A minibinder on the surface of a Thalassobaculum PAS domain-containing protein

The surface this minibinder covers on its target, a PAS domain-containing protein from Thalassobaculum, spans helices, strands and loops. One part presents a tryptophan and several arginines, while a long loop mixes acidic side chains with prolines and phenylalanines. The structures are computed and every binding outcome is inferred from them, with nothing measured.

Target sequence: MTDLGLNPTLQTFADHWAALPKTGLVPHRRDFHPERLGRALAHMVVHELISPTDIRLRIVGTVIGRAYDEEITGRNYLDMVPADRRKAAARPFFAACATPCGMYTRMRSVAWRGLTMERVSLGFPVRDDTGVRWFYSCSTTEPSQEPDFDFGNDGVATVTEVLDRRFLDIGAGIPD

Starting binder sequence: PTWEERARAVLKEYPEEKVQEVIGLVEELLAKHGEKLAKALKEMTDKQFAYLMYQLMEYVERL

In silico complex, binder last:
């Protein structure tokens, strides 16, 4: 396991995924036990990778869902990404599932009323009977930057800037 | 209710020490942004305000 200095919430998630029974390098989604995640469950998002233009949000933890005025479970994640960034946003999910490998992403977000903060997301691939096409993630705020407000950027939609992305070798290497 | 009263209502299940740290952060932000933030806090829906408090608490717990 790469030493990422994970906070307890992310560590709980990582440990659970790592301990699951695996055929090959990736657990089957039926073996995932959300009831064992404690508070990490509220920080999870489950992505179903349907196509490069359709990444479905199948489970959205309550901490994550609070950021939105509407229910987002069942929606296409890419609809929440500016159109000119959708390909770049989708590509890492497919690369992580295809390799397979984990992914750790540090992001800066701007939400309604200009609220800015850094967040981190840790995710790992999961398979079903048809293949490795699920990406389970857990995200929290990151204390490297204090939350703040940018009233010049109080737009309607959440804007996320990727500050750093690291693929995590789980036994098959990492993509380029 | 004042923003502090709202914050304490949202964060009632957290230890007082952590609640005080969140309140301190809001006070720092109010000092930095003045009336722009004061107005925003007043105009936030209960859901938006709760989200803000939980994000600040999450940050405080990670320190």

The 63-residue binder meets this surface mainly with its second, third and fourth helices. Each step makes one mutation in the template, the best design so far, and is judged against it.

With Y51G, the predicted association of the binder with the target improves. Tyr51, in the binder's fourth helix, lies against the target's Arg66, Ala67, Trp112 and Leu115, whereas glycine only grazes Arg66 and Trp112. Elsewhere, binder Gln48 gains a hydrogen bond to target Asp69 and binder Gln55 reaches Ala67, although binder Glu58 loses contacts with target His43 and Thr140. Removing the ring may let the helix settle more comfortably. This variant becomes the template.

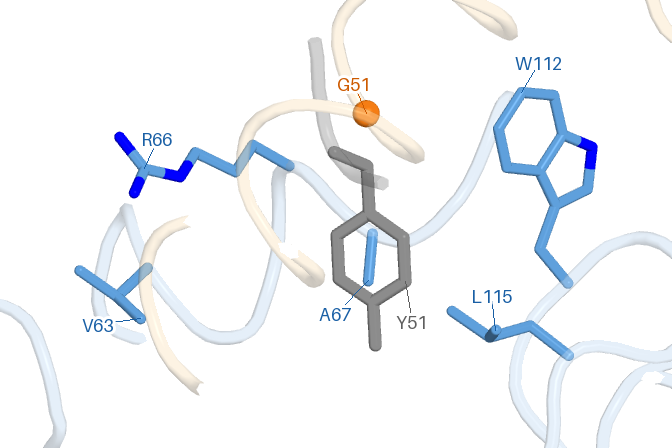
Y51G beside target Arg66, Ala67, Trp112 and Leu115, with the old side chain in gray, the new residue in orange and target residues in blue. Only one of the repeated predictions is pictured each time, with dashes for its possible hydrogen bonds; some don't hold up in repeat predictions, and the text doesn't count them.

If L52M is made, modelled binding stays about level. Leu52, in the fourth helix, touches the target's Trp112, Leu115 and Phe149, and methionine keeps only Phe149. Close packing on the other two thus appears dispensable. The template is unchanged.

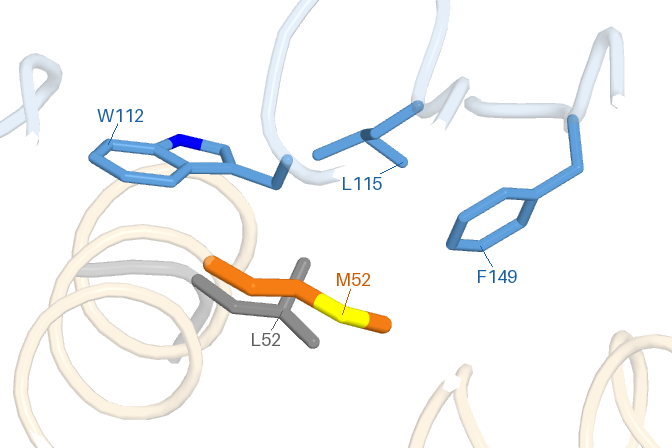
L52M with target Trp112, Leu115 and Phe149.

With K47E applied, predicted binding is reduced. Lys47, early in the fourth helix, rests against target Asp69, while glutamate finds no lasting partner. An acid is probably unwelcome beside another carboxylate, and lysine stays.

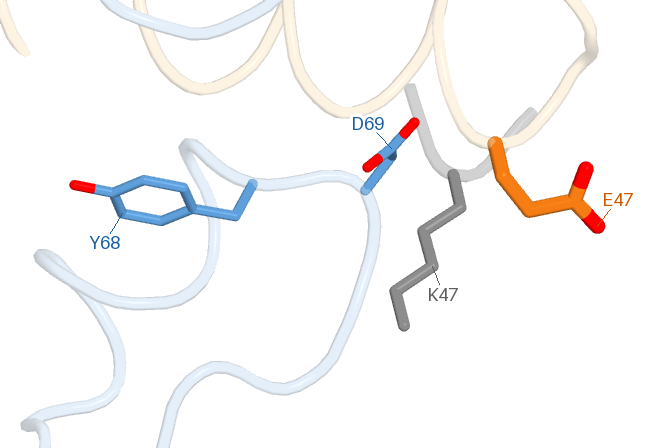
K47E with target Tyr68 and Asp69.

For E58L, the computed consequence is a loss in complex formation. Glu58, in the fourth helix, forms a salt bridge with target Arg119, hydrogen-bonds to the backbone of target Thr141, and touches that residue and Val63. Leucine retains only the Val63 contact, which suggests that hydrophobic bulk cannot replace the carboxylate. Glutamate is kept.

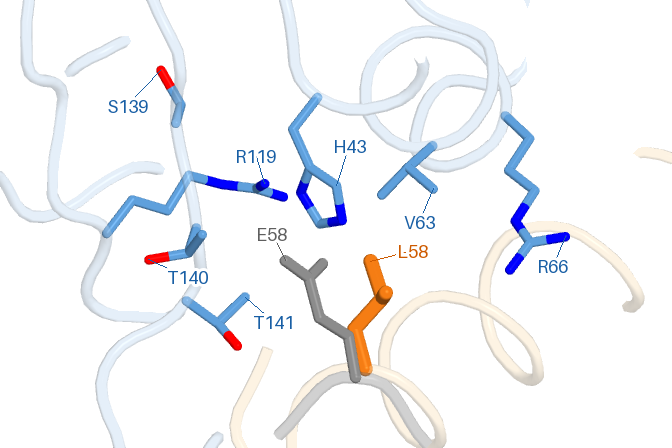
E58L with target Val63, Arg119 and Thr141.

R62K is expected to weaken binding. At the end of the fourth helix, Arg62 lies against the target's Asn7 and Pro143 and hydrogen-bonds to the backbone of Thr141. Lysine touches target Thr140 and Pro143 but lacks that bond. Since the charge is conserved, the reach and hydrogen bonding of arginine probably matter, and it remains.

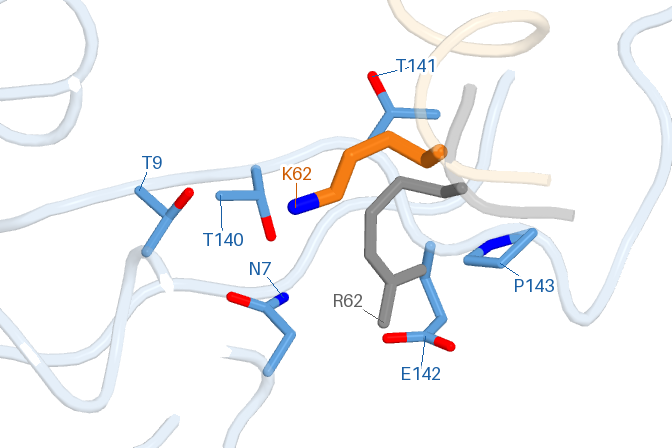
R62K with target Asn7, Thr140, Thr141 and Pro143.

With H33I, the predicted association deteriorates sharply. His33, in the second helix, hydrogen-bonds to target Asp148 while meeting the rings of Phe149 and Phe151 in the same loop. The variant cannot be placed reliably on the target, so its contacts are unknown. Isoleucine has neither a flat ring nor a polar group, and either loss may contribute. Histidine stays.

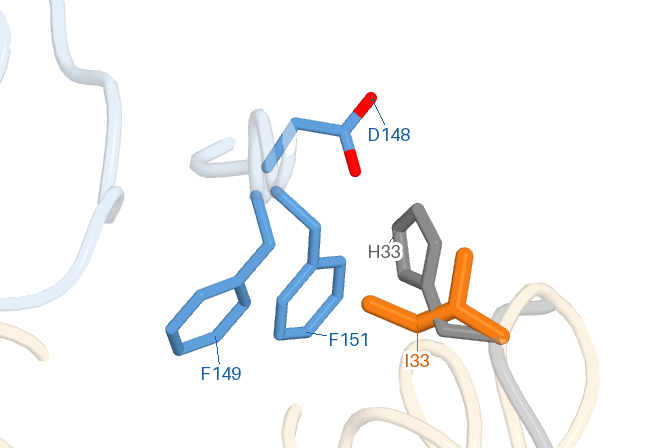
H33I laid onto the template's pose, with target Asp148, Phe149 and Phe151.

If F49L is made, computed binding stays much the same. Phe49, in the fourth helix, only brushes target Trp112, and leucine makes no persistent contact, so little seems to be at stake. The mutation is not carried forward.

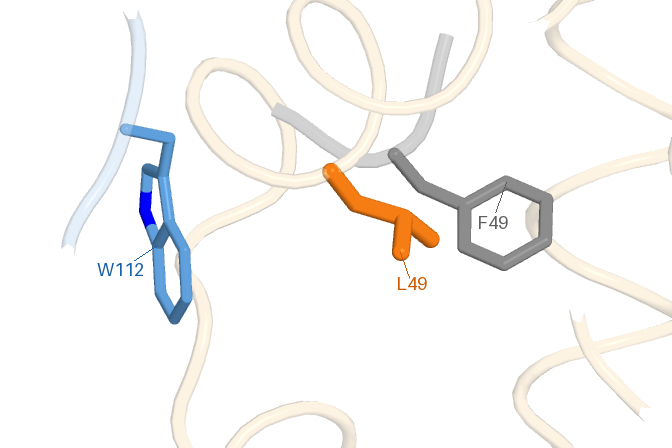
F49L with target Trp112.

With L37K applied, modelled binding is greatly reduced. Leu37, in the third helix, nestles against the target's Phe149 and Phe151. The lysine variant yields no trustworthy arrangement of the complex, plausibly because burying a charge against these rings is costly. The template keeps leucine.

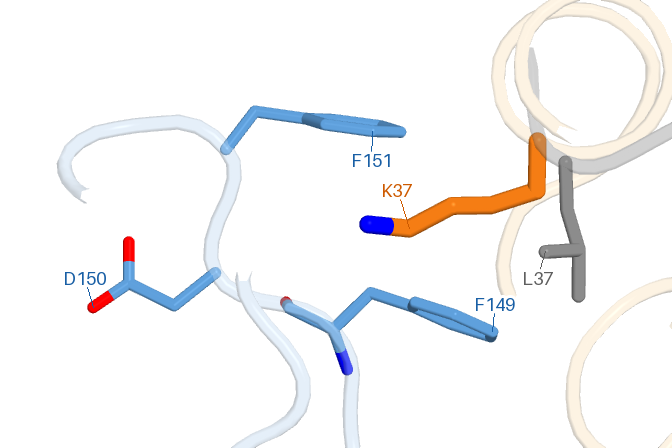
L37K with target Phe149, Asp150 and Phe151.

G51E brings a predicted loss in complex formation. Where glycine hardly meets the target's Arg66 and Trp112, glutamate presses on both and forms a salt bridge with Arg66. Binder Tyr59 also gains target Gln145, but binder Gln55 loses Ala67, a contact likewise absent with tyrosine at position 51. Room for the helix may be worth more than the new ion pair, and glycine remains.

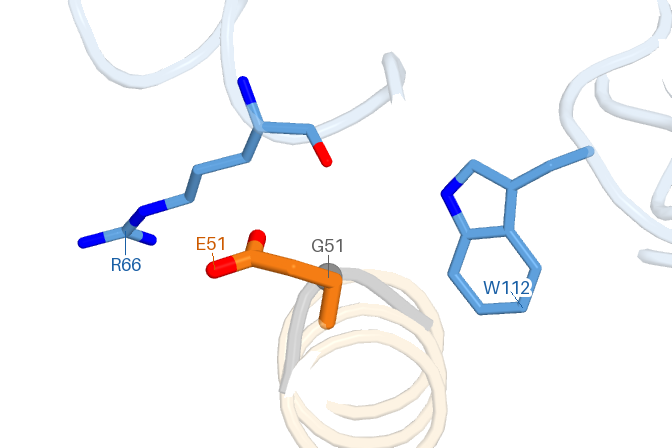
G51E with target Arg66 and Trp112.

K36R is expected to leave binding about as it is. At this third-helix position, lysine and arginine both lean on target Phe151, and either long side chain apparently serves to cover the ring. The template retains lysine.

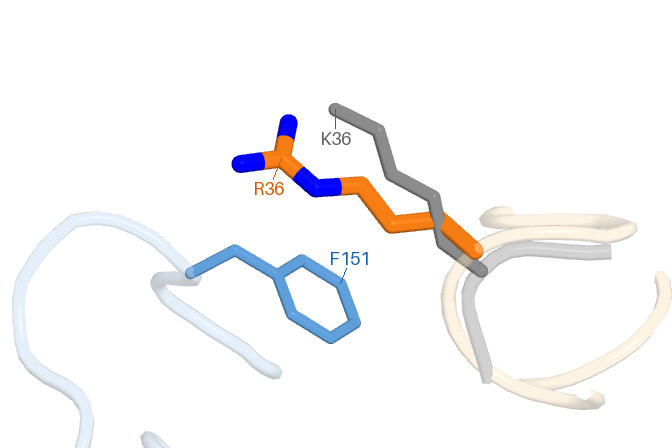
K36R with target Phe151.

With E58R, the modelled association deteriorates severely. The mutation removes the carboxylate that engages target Arg119 and the Thr141 backbone, and no dependable model of the complex emerges. Repulsion from Arg119, added to the loss of those bonds, could explain why arginine costs more than leucine does. Glu58 stays.

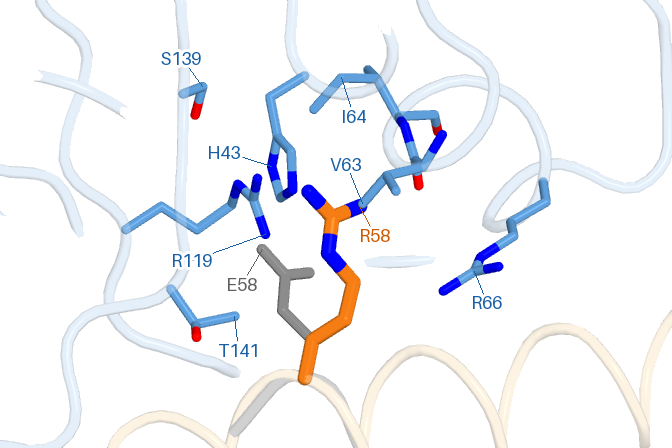
E58R laid onto the template's pose, with target His43, Val63, Arg119 and Thr141.

If E28R is made, predicted binding goes up. Glu28, in the second helix, holds a negative charge close to target Glu146, and arginine forms a salt bridge with that same residue. Turning repulsion into attraction is the likely source of the gain. The variant becomes the template.

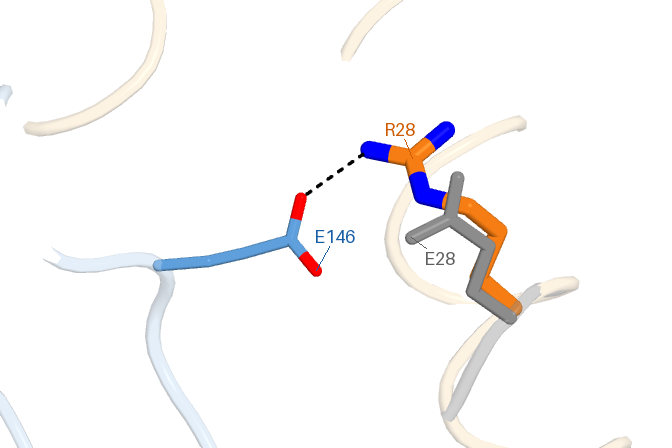
E28R with target Glu146.

With L52T applied, computed binding is enhanced. In the current template, Leu52 sits against the target's Leu115 and Phe149, whereas threonine only skims these and Trp112. The contacts alone do not explain the gain. Given that methionine does about as well as leucine, a smaller or more polar residue may simply fit more easily. Thr52 is carried forward.

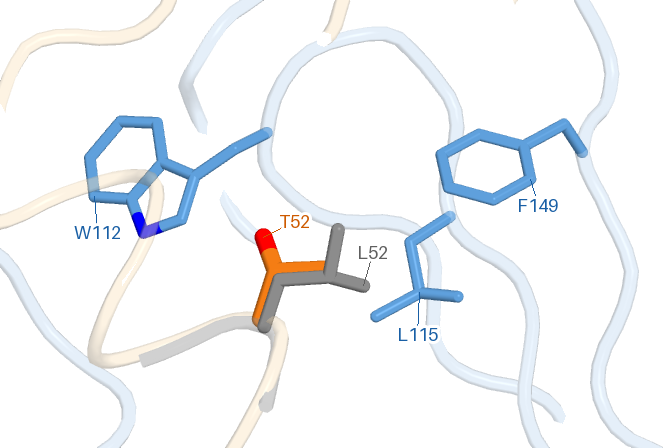
L52T with target Trp112, Leu115 and Phe149.

For E43S, the predicted consequence is a gain in complex formation. Glu43, at the end of the third helix, makes a salt bridge with target Arg113. Serine instead engages that arginine by hydrogen bonding, including through the backbone. The short side chain may permit a closer approach that outweighs the lost charge pair. Ser43 joins the template.

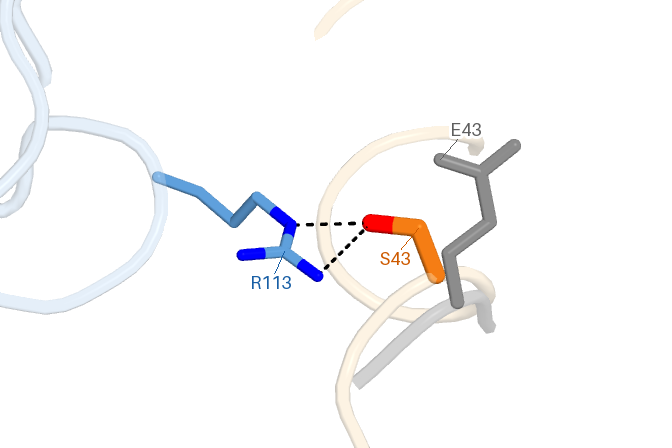
E43S with target Arg113.

R28H is expected to weaken binding. Histidine, shorter and mostly neutral, scarcely reaches target Glu146, so the salt bridge disappears. Binder Arg62 also loses its hydrogen bond to the backbone of target Thr141. As with glutamate here, the result suggests a preference for a long, positive side chain, and Arg28 is kept.

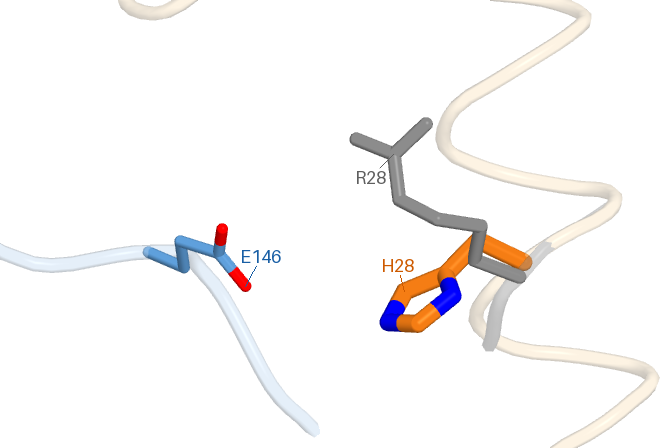
R28H with target Glu146.

With L63V, the computed association deteriorates. Leu63, the binder's terminal residue, has a glancing contact with target Pro143 that valine does not sustain. Binder Ser43 also loses its backbone hydrogen bond to target Arg113. A shift in the binder's seating is possible, but the local contacts explain little. Leucine stays.

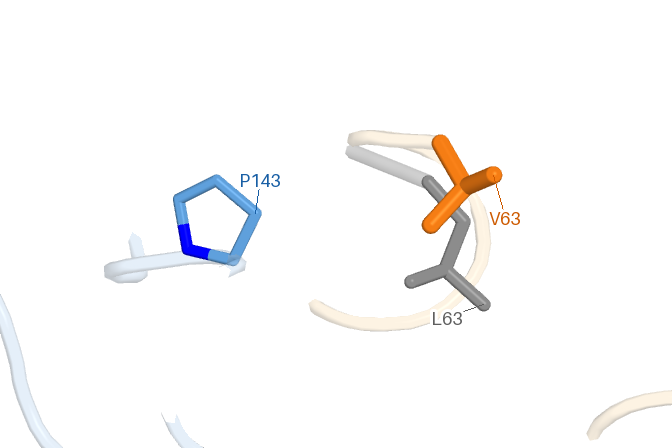
L63V with target Pro143.

The best design of the series carries E28R, E43S, Y51G and L52T. Its predicted binding is far better than that of the starting binder, and its interface is modelled with confidence.

Final binder sequence: PTWEERARAVLKEYPEEKVQEVIGLVERLLAKHGEKLAKALKSMTDKQFAGTMYQLMEYVERL

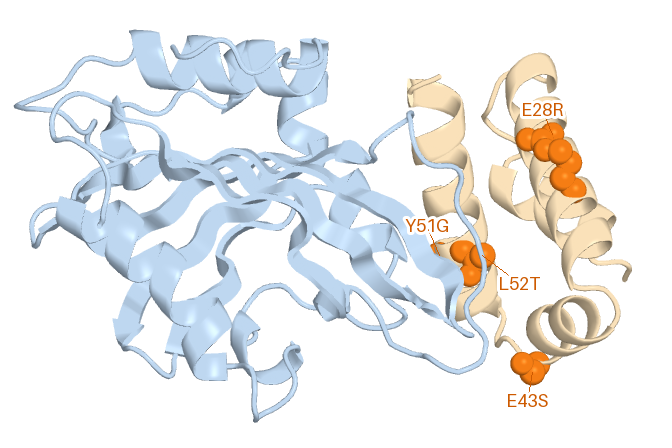
The whole final complex, with the target in pale blue, the binder in pale orange and the side chains that differ from the start as orange spheres.

Along the target's long loop, the predictions favor a binder that answers both rings and charges. Binder Leu37 supplies a hydrophobic surface for target Phe149 and Phe151, His33 combines ring contact with a hydrogen bond to target Asp148, and Arg28 pairs with target Glu146. In the fourth helix they favor an acid at position 58 for target Arg119, arginine at 62 for the backbone of target Thr141, and lysine over glutamate at 47, beside target Asp69.

Near the target's Trp112 and Arg113, the predictions favor small binder residues: serine at 43, glycine at 51 and threonine at 52. Positions 36 and 49 tolerate the conservative mutations tried, while 63 does better with leucine than valine. Bulk at 51 is disfavored even when it adds a salt bridge, and the choices most to be avoided are isoleucine at 33, lysine at 37 and arginine at 58.